Q: The target is a sigma-70 family RNA polymerase sigma factor from Phascolarctobacterium, possibly one domain of it: MTDYLRKAEIVLKNYSLLRESLRHINHRISKLTMMGAPKTLTALDVSAVSGTGRMTTEAILAEMADKQAEKAATIQTIHDIEQALAAVEERKECEDYRKLLIMWYVDELGKEQIISILGYSSRQSIYSHRHKALRKFAVAYFGAKAMELEKQ
The starting binder is a 75-residue minibinder: MSKEIKKRIERIIEKADKKGSSISPQSFAEQLLAIVDKNKLTKEDIEEVIEILKRYKNPNFDIALDLLEDYAKDL

Folding the sequences together gives this model.
Amino acid sequence: MTDYLRKAEIVLKNYSLLRESLRHINHRISKLTMMGAPKTLTALDVSAVSGTGRMTTEAILAEMADKQAEKAATIQTIHDIEQALAAVEERKECEDYRKLLIMWYVDELGKEQIISILGYSSRQSIYSHRHKALRKFAVAYFGAKAMELEKQ
Amino acid sequence: MSKEIKKRIERIIEKADKKGSSISPQSFAEQLLAIVDKNKLTKEDIEEVIEILKRYKNPNFDIALDLLEDYAKDL
């Protein structure tokens, strides 16, 4: 068992957490933007901003820069996962591999449910196909460092 | 696991080890997993097969080890 297969499993299991994190990052950015609203708003708007968890201008700008960097990194990671999943389906015989990885790691469906949905004839076939799909994902996601997986 | 099944598995593993680089690691792993599934081996039986494979220290068995470990986890 190579280290890259275990890393690939972790990446796929964390996909949903990455998307949730992006939602929270976007929510925080929105709050920081409102805290820097122009003074041309009504007096009530200015009062509400100054009355709720006041931060210095320097602190607001520092956190905004941090959150924008965090957002960019999170988006890039989600994009890389989605591109690697798309690459797994490059051939007709692999057409279910993307669905299999999503059902197994992201949706965490029971194995009997996956067998039924995808129409596998035997339980052992799903493990063989999952192993092949995960290897293709690891090569696509990690690149040359995982190339040894393809030679097995 | 029955004595007969264990001897069959050991013979298949020994034969695969002797073939060296001429075996397909994927095909060997699929053959072994099919026997495990068909004969309804328990988690404990599968762990015994894993230990037998590990004794050979043969890289051609790495796929078989991965498949058996994954299969056994879900039992």
Where do the two meet?

A: Mostly helix against helix. The binder uses its helices 2 and 4. The target offers an N-terminal stretch (M1, T2, L5, R6, E9), a helical stretch from R123 to R135, and W104 and K111. This surface is rich in positive charge, with Y127, H131, L5 and L134 adding aromatic and greasy patches. The structures, like the verdicts on binding, are computed predictions, plausible but not measured.

Q: What holds the starting design there?

A: On helix 2, Q26 meets K132 and R135, E30 pairs with K132 and hydrogen-bonds to S128, and L33 and D37 lie against Q124. On helix 4, I63 touches H131 and Q152, L67 sits on Y127 and H131, Y71 reaches R123 and Y127, and D74 pairs with K111. D70 pairs with R130 but also lies near E9, another acid.

Q: Start with the mutant D62Y, Y71W. What changes?

A: D62 has no steady contact with the target. Y71 lies against R123 and Y127 and hydrogen-bonds to R123. The mutant is far less likely to bind, by the model, so the starting design remains the parent. No reliable pose emerges, so new contacts can't be read. Tryptophan is aromatic too, but it is bulkier and lacks tyrosine's hydroxyl, which may matter here; D62Y could also contribute.

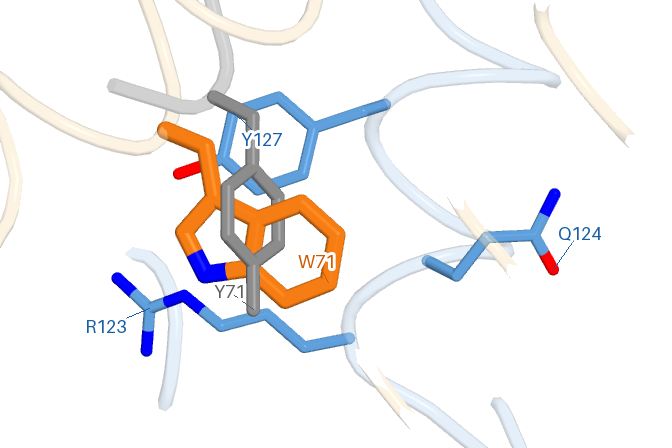
Close-up of Y71W, with the old side chain in gray, the new one in orange and target residues R123, Q124 and Y127 in blue. Throughout, dashed lines are the polar contacts of just the one model drawn; the text counts only contacts that most of the models share.

Q: What about A34H with D37S, both on helix 2?

A: In the parent, A34 only grazes the target's Q124, while D37 rests against it. This mutant is a poorer predicted binder, and the parent stands. Its pose is too uncertain to show what H34 and S37 do. The parent's modest contacts here don't explain the loss.

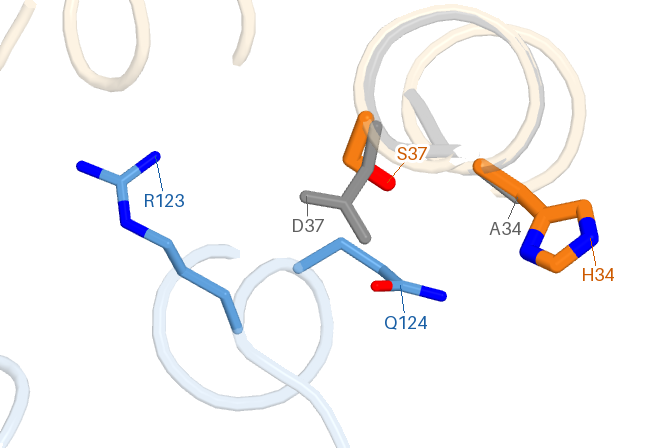
Close-up of A34H and D37S near target residues R123 and Q124, with the mutant laid onto the parent's pose.

Q: Next, four changes on helix 4: D62N, D66N, L67Y and Y71T.

A: D62 is idle, D66 makes slight contact with L5 and H131, L67 covers Y127 and H131, and Y71 holds R123 and Y127. Predicted affinity is far lower, and the parent is kept. The model finds no dependable arrangement. Threonine is much smaller than tyrosine and not aromatic, so lost contact at 71 is a likely factor, though the four changes can't be separated.

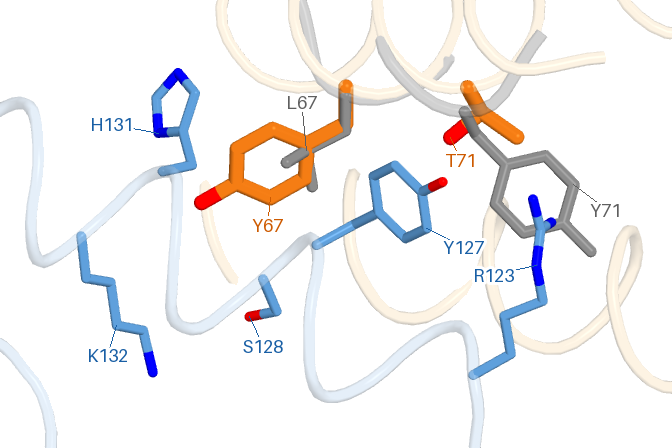
Close-up of L67Y and Y71T near target residues R123, Y127, S128, H131 and K132, with the mutant laid onto the parent's pose.

Q: And Q26D with I63N?

A: Q26 touches K132 and hydrogen-bonds to R135; I63 touches H131 and Q152. The mutant comes out level with the parent in silico, so neither change is carried forward. D26 now forms a salt bridge with R135, while N63 keeps Q152 but loses H131. E30's hydrogen bond to S128 also goes. A gained charge pair may be offsetting lost contact elsewhere.

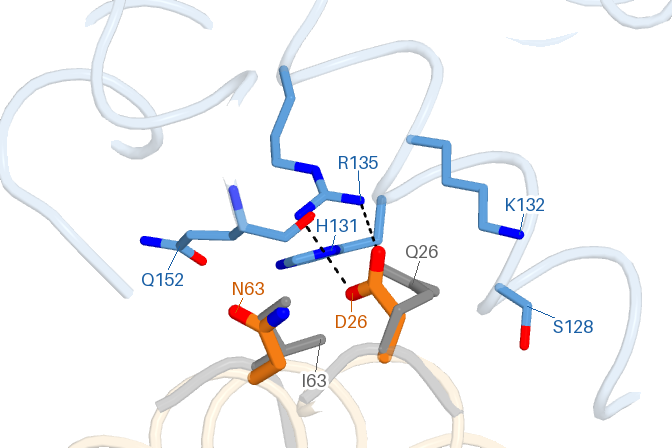
Close-up of Q26D and I63N near target residues S128, H131, K132, R135 and Q152.

Q: Now I63V and D70G, still on the starting design.

A: I63 sits on H131 and Q152. D70 pairs with R130 and touches Y127, but has E9's like charge nearby. The mutant outperforms the parent in silico and becomes the new parent. V63 keeps both of I63's contacts, and G70 leaves only a slight touch on Y127. The binder's D66 now pairs with R130. Perhaps removing an acid near E9 helps while D66 takes over the useful pairing, but the two changes were not tested apart.

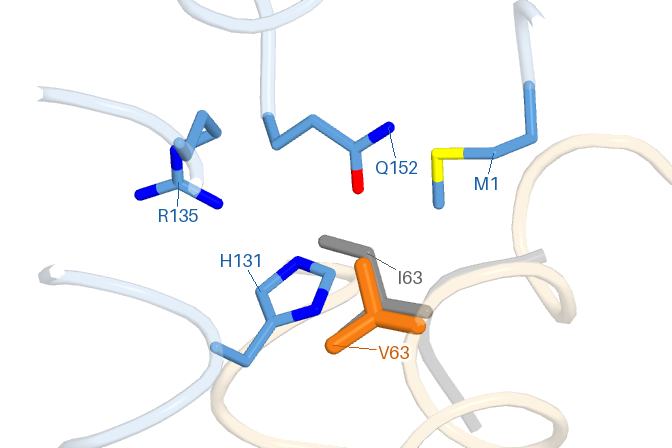
Close-up of I63V near target residues M1, H131, R135 and Q152.

Q: On that new parent, what do D37N and Y71R do?

A: D37 lies against Q124, and Y71 against R123 and Y127. The result is a large predicted loss, and the parent is unchanged. No trustworthy pose is available. Arginine at 71 would place a positive charge near the target's R123, a plausible source of repulsion, though D37N may share the blame.

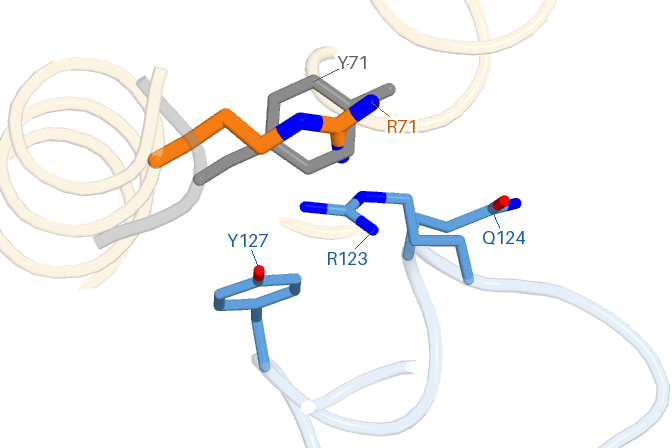
Close-up of Y71R near target residues R123, Q124 and Y127, with the mutant laid onto the parent's pose.

Q: Then D62S, V63I, L67F and D74N together?

A: D62 just reaches M1, V63 sits on H131 and Q152, and L67 covers Y127, S128 and H131. D74 pairs with K111 and also contacts Y127 and R123. By the model, this mutant is much less likely to bind; the parent holds. The predicted placement is too unsure to interpret. D74N removes the negative charge facing K111, which may hurt, but the other three changes remain possible causes.

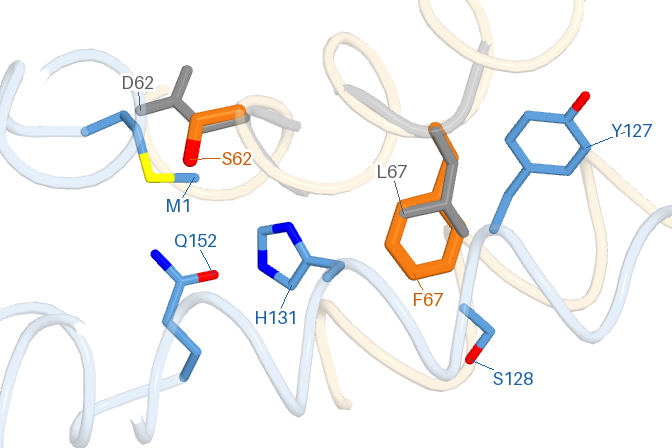
Close-up of D62S and L67F near target residues M1, Y127, S128, H131 and Q152, with the mutant laid onto the parent's pose.

Q: How about E30I with Y71F?

A: E30 hydrogen-bonds to S128 and pairs with K132; Y71 covers R123 and Y127. The mutant underperforms badly in silico, leaving the parent in place. Again there is no firm pose. Isoleucine can neither pair with K132 nor hydrogen-bond to S128 through its side chain, a likely cost. Y71F removes only a hydroxyl, and its share is unknown.

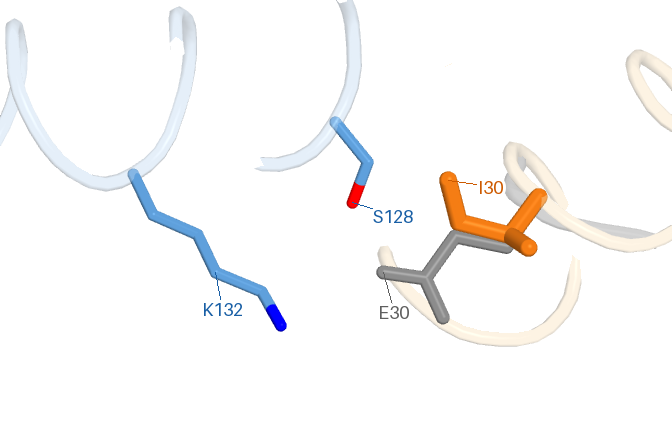
Close-up of E30I near target residues S128 and K132, with the mutant laid onto the parent's pose.

Q: E30K, A34P, D66P and D74E is a bigger package. What happens?

A: E30 and D74 hold S128, K132 and K111 as before, and A34 is marginal. D66 pairs with R6 and R130 and touches H131. The mutant is a poorer predicted binder, and the parent survives. The binder shifts to a different pose: K30 pairs with the target's E58 and touches L61, P66 meets M64, E74 is just within reach of P38, and P34 has no steady contact. Proline often disrupts helices, and two are placed in helices here, which may contribute.

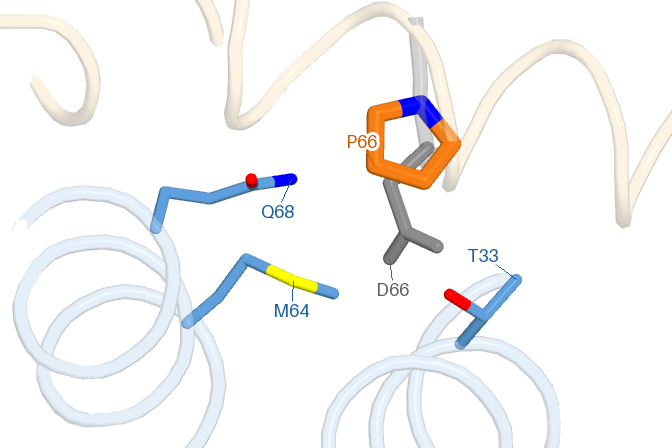
Close-up of D66P near target residues T33, M64 and Q68, with the parent binder laid onto the mutant's pose.

Q: What about Q26D again, now with D66F?

A: Q26 reaches S128, K132 and R135, and D66 has the R6 and R130 pairings. This one shows a predicted gain and becomes the parent. D26 pairs with R135 and touches Q152. F66 spreads over L5, R6, E9, R130, H131 and L134, and its backbone hydrogen-bonds to R130. The binder's E69 now pairs with R6, although L67 loses Y127. The broad contact made by a large, greasy side chain is a reasonable explanation, with D26's share unresolved.

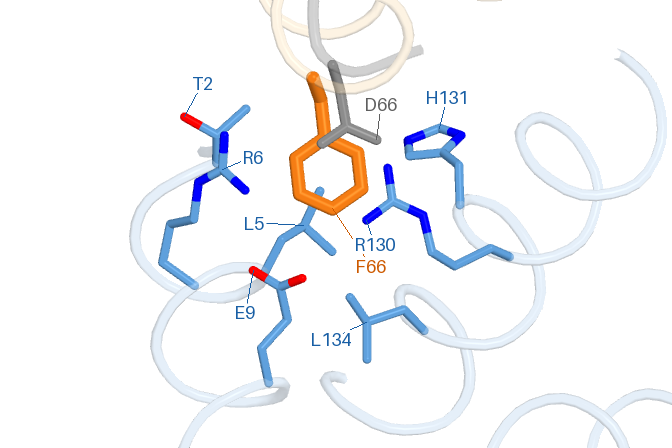
Close-up of D66F near target residues T2, L5, R6, E9, R130, H131 and L134.

Q: Against that parent, try A34Y, D37S, F66E and L67S.

A: A34 and D37 sit by Q124, F66 covers its wide patch, and L67 touches H131. Predicted affinity falls sharply, so the parent stays. The model offers no clear pose. F66E and L67S both replace greasy side chains with polar ones, probably weakening the helix 4 contact, but the helix 2 changes are not excluded.

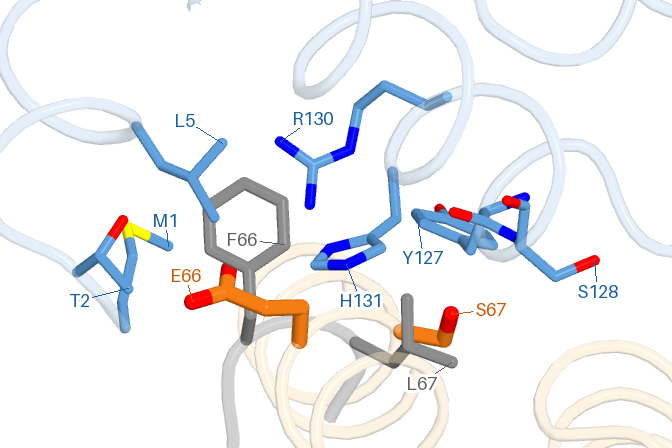
Close-up of F66E and L67S near target residues M1, T2, L5, Y127, S128, R130 and H131.

Q: And F66E with just L67V?

A: The starting contacts are the same: F66 on its wide patch, L67 on H131. The mutant is a far poorer predicted binder, and the parent is retained. This time the pose is readable. E66 touches only L5 and H131, while V67 reaches Y127 and H131. E69 loses R6, E30 loses S128 and Y71 loses R123. With V67 still in contact, the shrunken footprint at 66 looks like the likelier problem, though that is not proven.

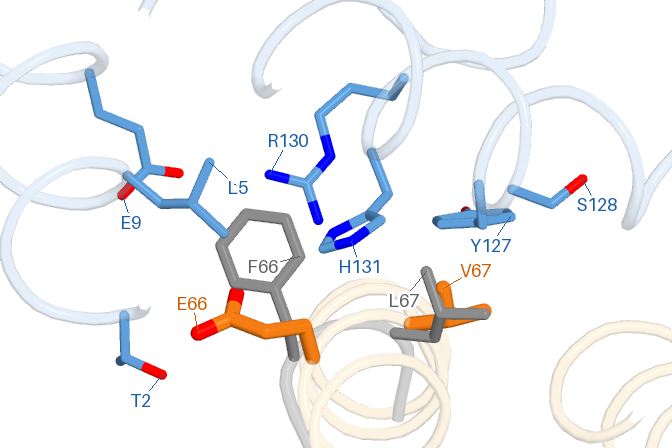
Close-up of F66E and L67V near target residues T2, L5, E9, Y127, S128, R130 and H131.

Q: D26E, A34F, E69Q and L75N?

A: D26 pairs with R135 and touches Q152, E69 pairs with R6, and A34 and L75 only skim Q124 and R123. The mutant is less likely to bind, by the model, and the parent remains. E26 keeps the R135 pairing but loses Q152, F34 adds little, and N75 hydrogen-bonds to R123. Q69 swaps its salt bridge with R6 for a hydrogen bond, and that lost charge may be part of the cost.

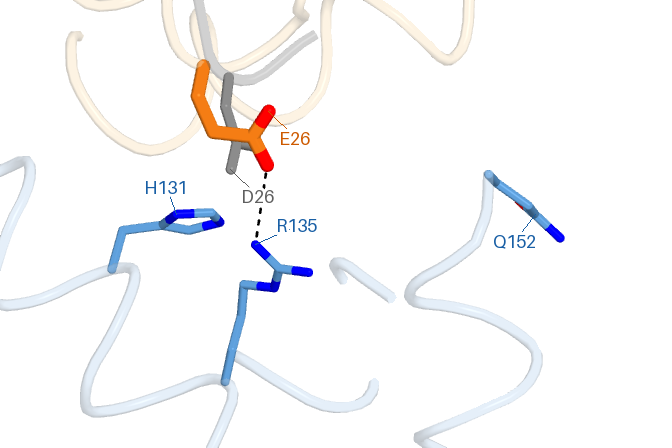
Close-up of D26E near target residues H131, R135 and Q152.

Q: Now A29G, E30D, L33I and K73E.

A: A29 has no steady contact, E30 holds S128 and K132, L33 lies on Q124, and K73 sits near the target's K13, a like charge. The mutant is a better predicted binder and takes over as parent. D30 keeps the hydrogen bond to S128 but not the K132 pairing. I33 adds Y127, and L67 regains it. G29 and E73 have no steady contact. K73E removes a positive charge near K13, which may help, but no single change can claim the gain.

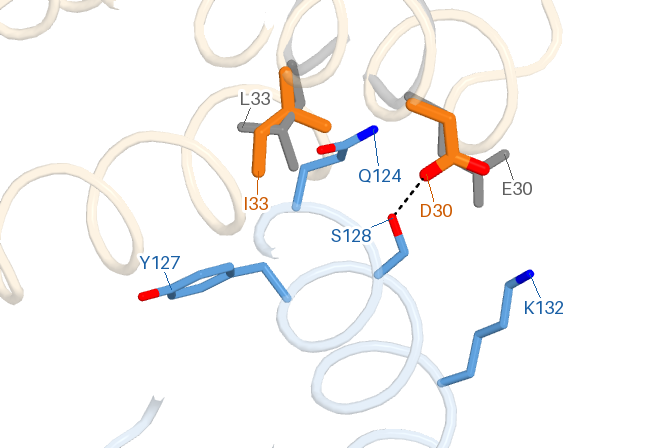
Close-up of E30D and L33I near target residues Q124, Y127, S128 and K132.

Q: Would tyrosines do better, as D26Y and F66Y?

A: D26 pairs with R135, and F66 covers its six-residue patch. The pair underperforms the parent in silico, so neither is kept. Y26 touches S128, H131 and K132, and Y66 stays on most of the patch, adds T2 and hydrogen-bonds to E9. Contacts alone don't explain the drop; the lost charge pair with R135 is one candidate.

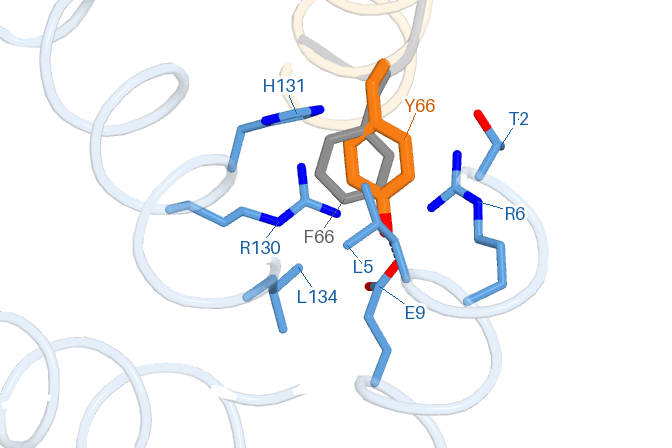
Close-up of F66Y near target residues T2, L5, R6, E9, R130, H131 and L134.

Q: And D26R, F66M, Y71R and L75V?

A: D26 pairs with R135, F66 covers its patch, Y71 touches R123, Q124 and Y127, and L75 grazes R123. There is a large predicted loss, and the parent is untouched. No settled pose appears. R26 and R71 would bring positive charge towards the target's R135 and R123, so repulsion is plausible; F66M and L75V can't be ruled out.

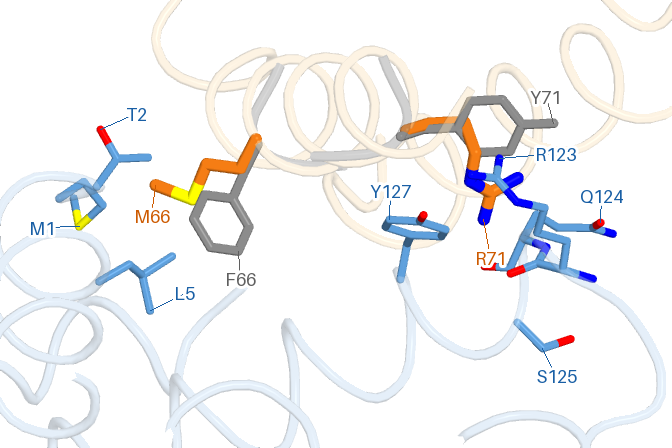
Close-up of F66M and Y71R near target residues M1, T2, L5, R123, Q124, S125 and Y127, with the mutant laid onto the parent's pose.

Q: Which design finishes best?

A: The one carrying I63V, D70G, Q26D, D66F, A29G, E30D, L33I and K73E, a far better predicted binder than the start: MSKEIKKRIERIIEKADKKGSSISPDSFGDQLIAIVDKNKLTKEDIEEVIEILKRYKNPNFDVALFLLEGYAEDL

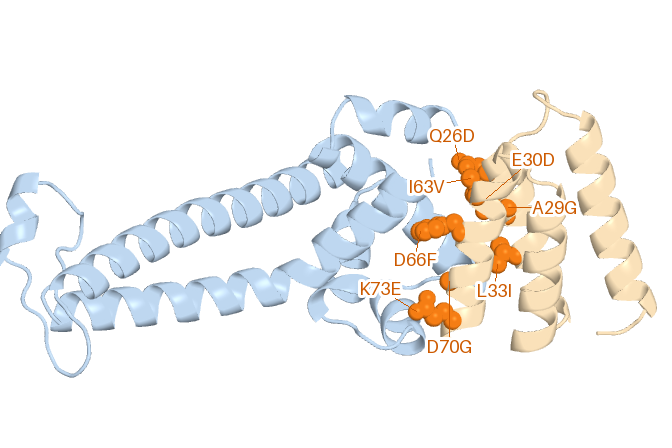
The whole final complex, with the target in pale blue, the binder in pale orange and the side chains that differ from the start as orange spheres.

Q: So what does this target want from a binder?

A: The predictions favor a greasy, aromatic core on helix 4 ringed by acids. Position 66 suits phenylalanine, over L5, H131 and L134; mutants with glutamate, methionine or tyrosine there all do worse, though always alongside other changes. Keep Y71 by R123 and Y127: tryptophan, threonine, arginine and phenylalanine all appear in heavily losing mutants. L67 is also best left alone, and a small greasy residue serves at 63.

Around that core, acids suit the basic residues: D26 for R135, E69 for R6 and D74 for K111. At 30, an acid that can hydrogen-bond to S128 is favored, and at 33 a greasy residue by Q124 and Y127. No replacement at 34 or 37 appears in a winning mutant, but none was tested alone.

Avoid positive charge facing R123 or R135, acids crowding E9, and prolines within the binding helices. These are leanings rather than rules, since every mutant combined changes.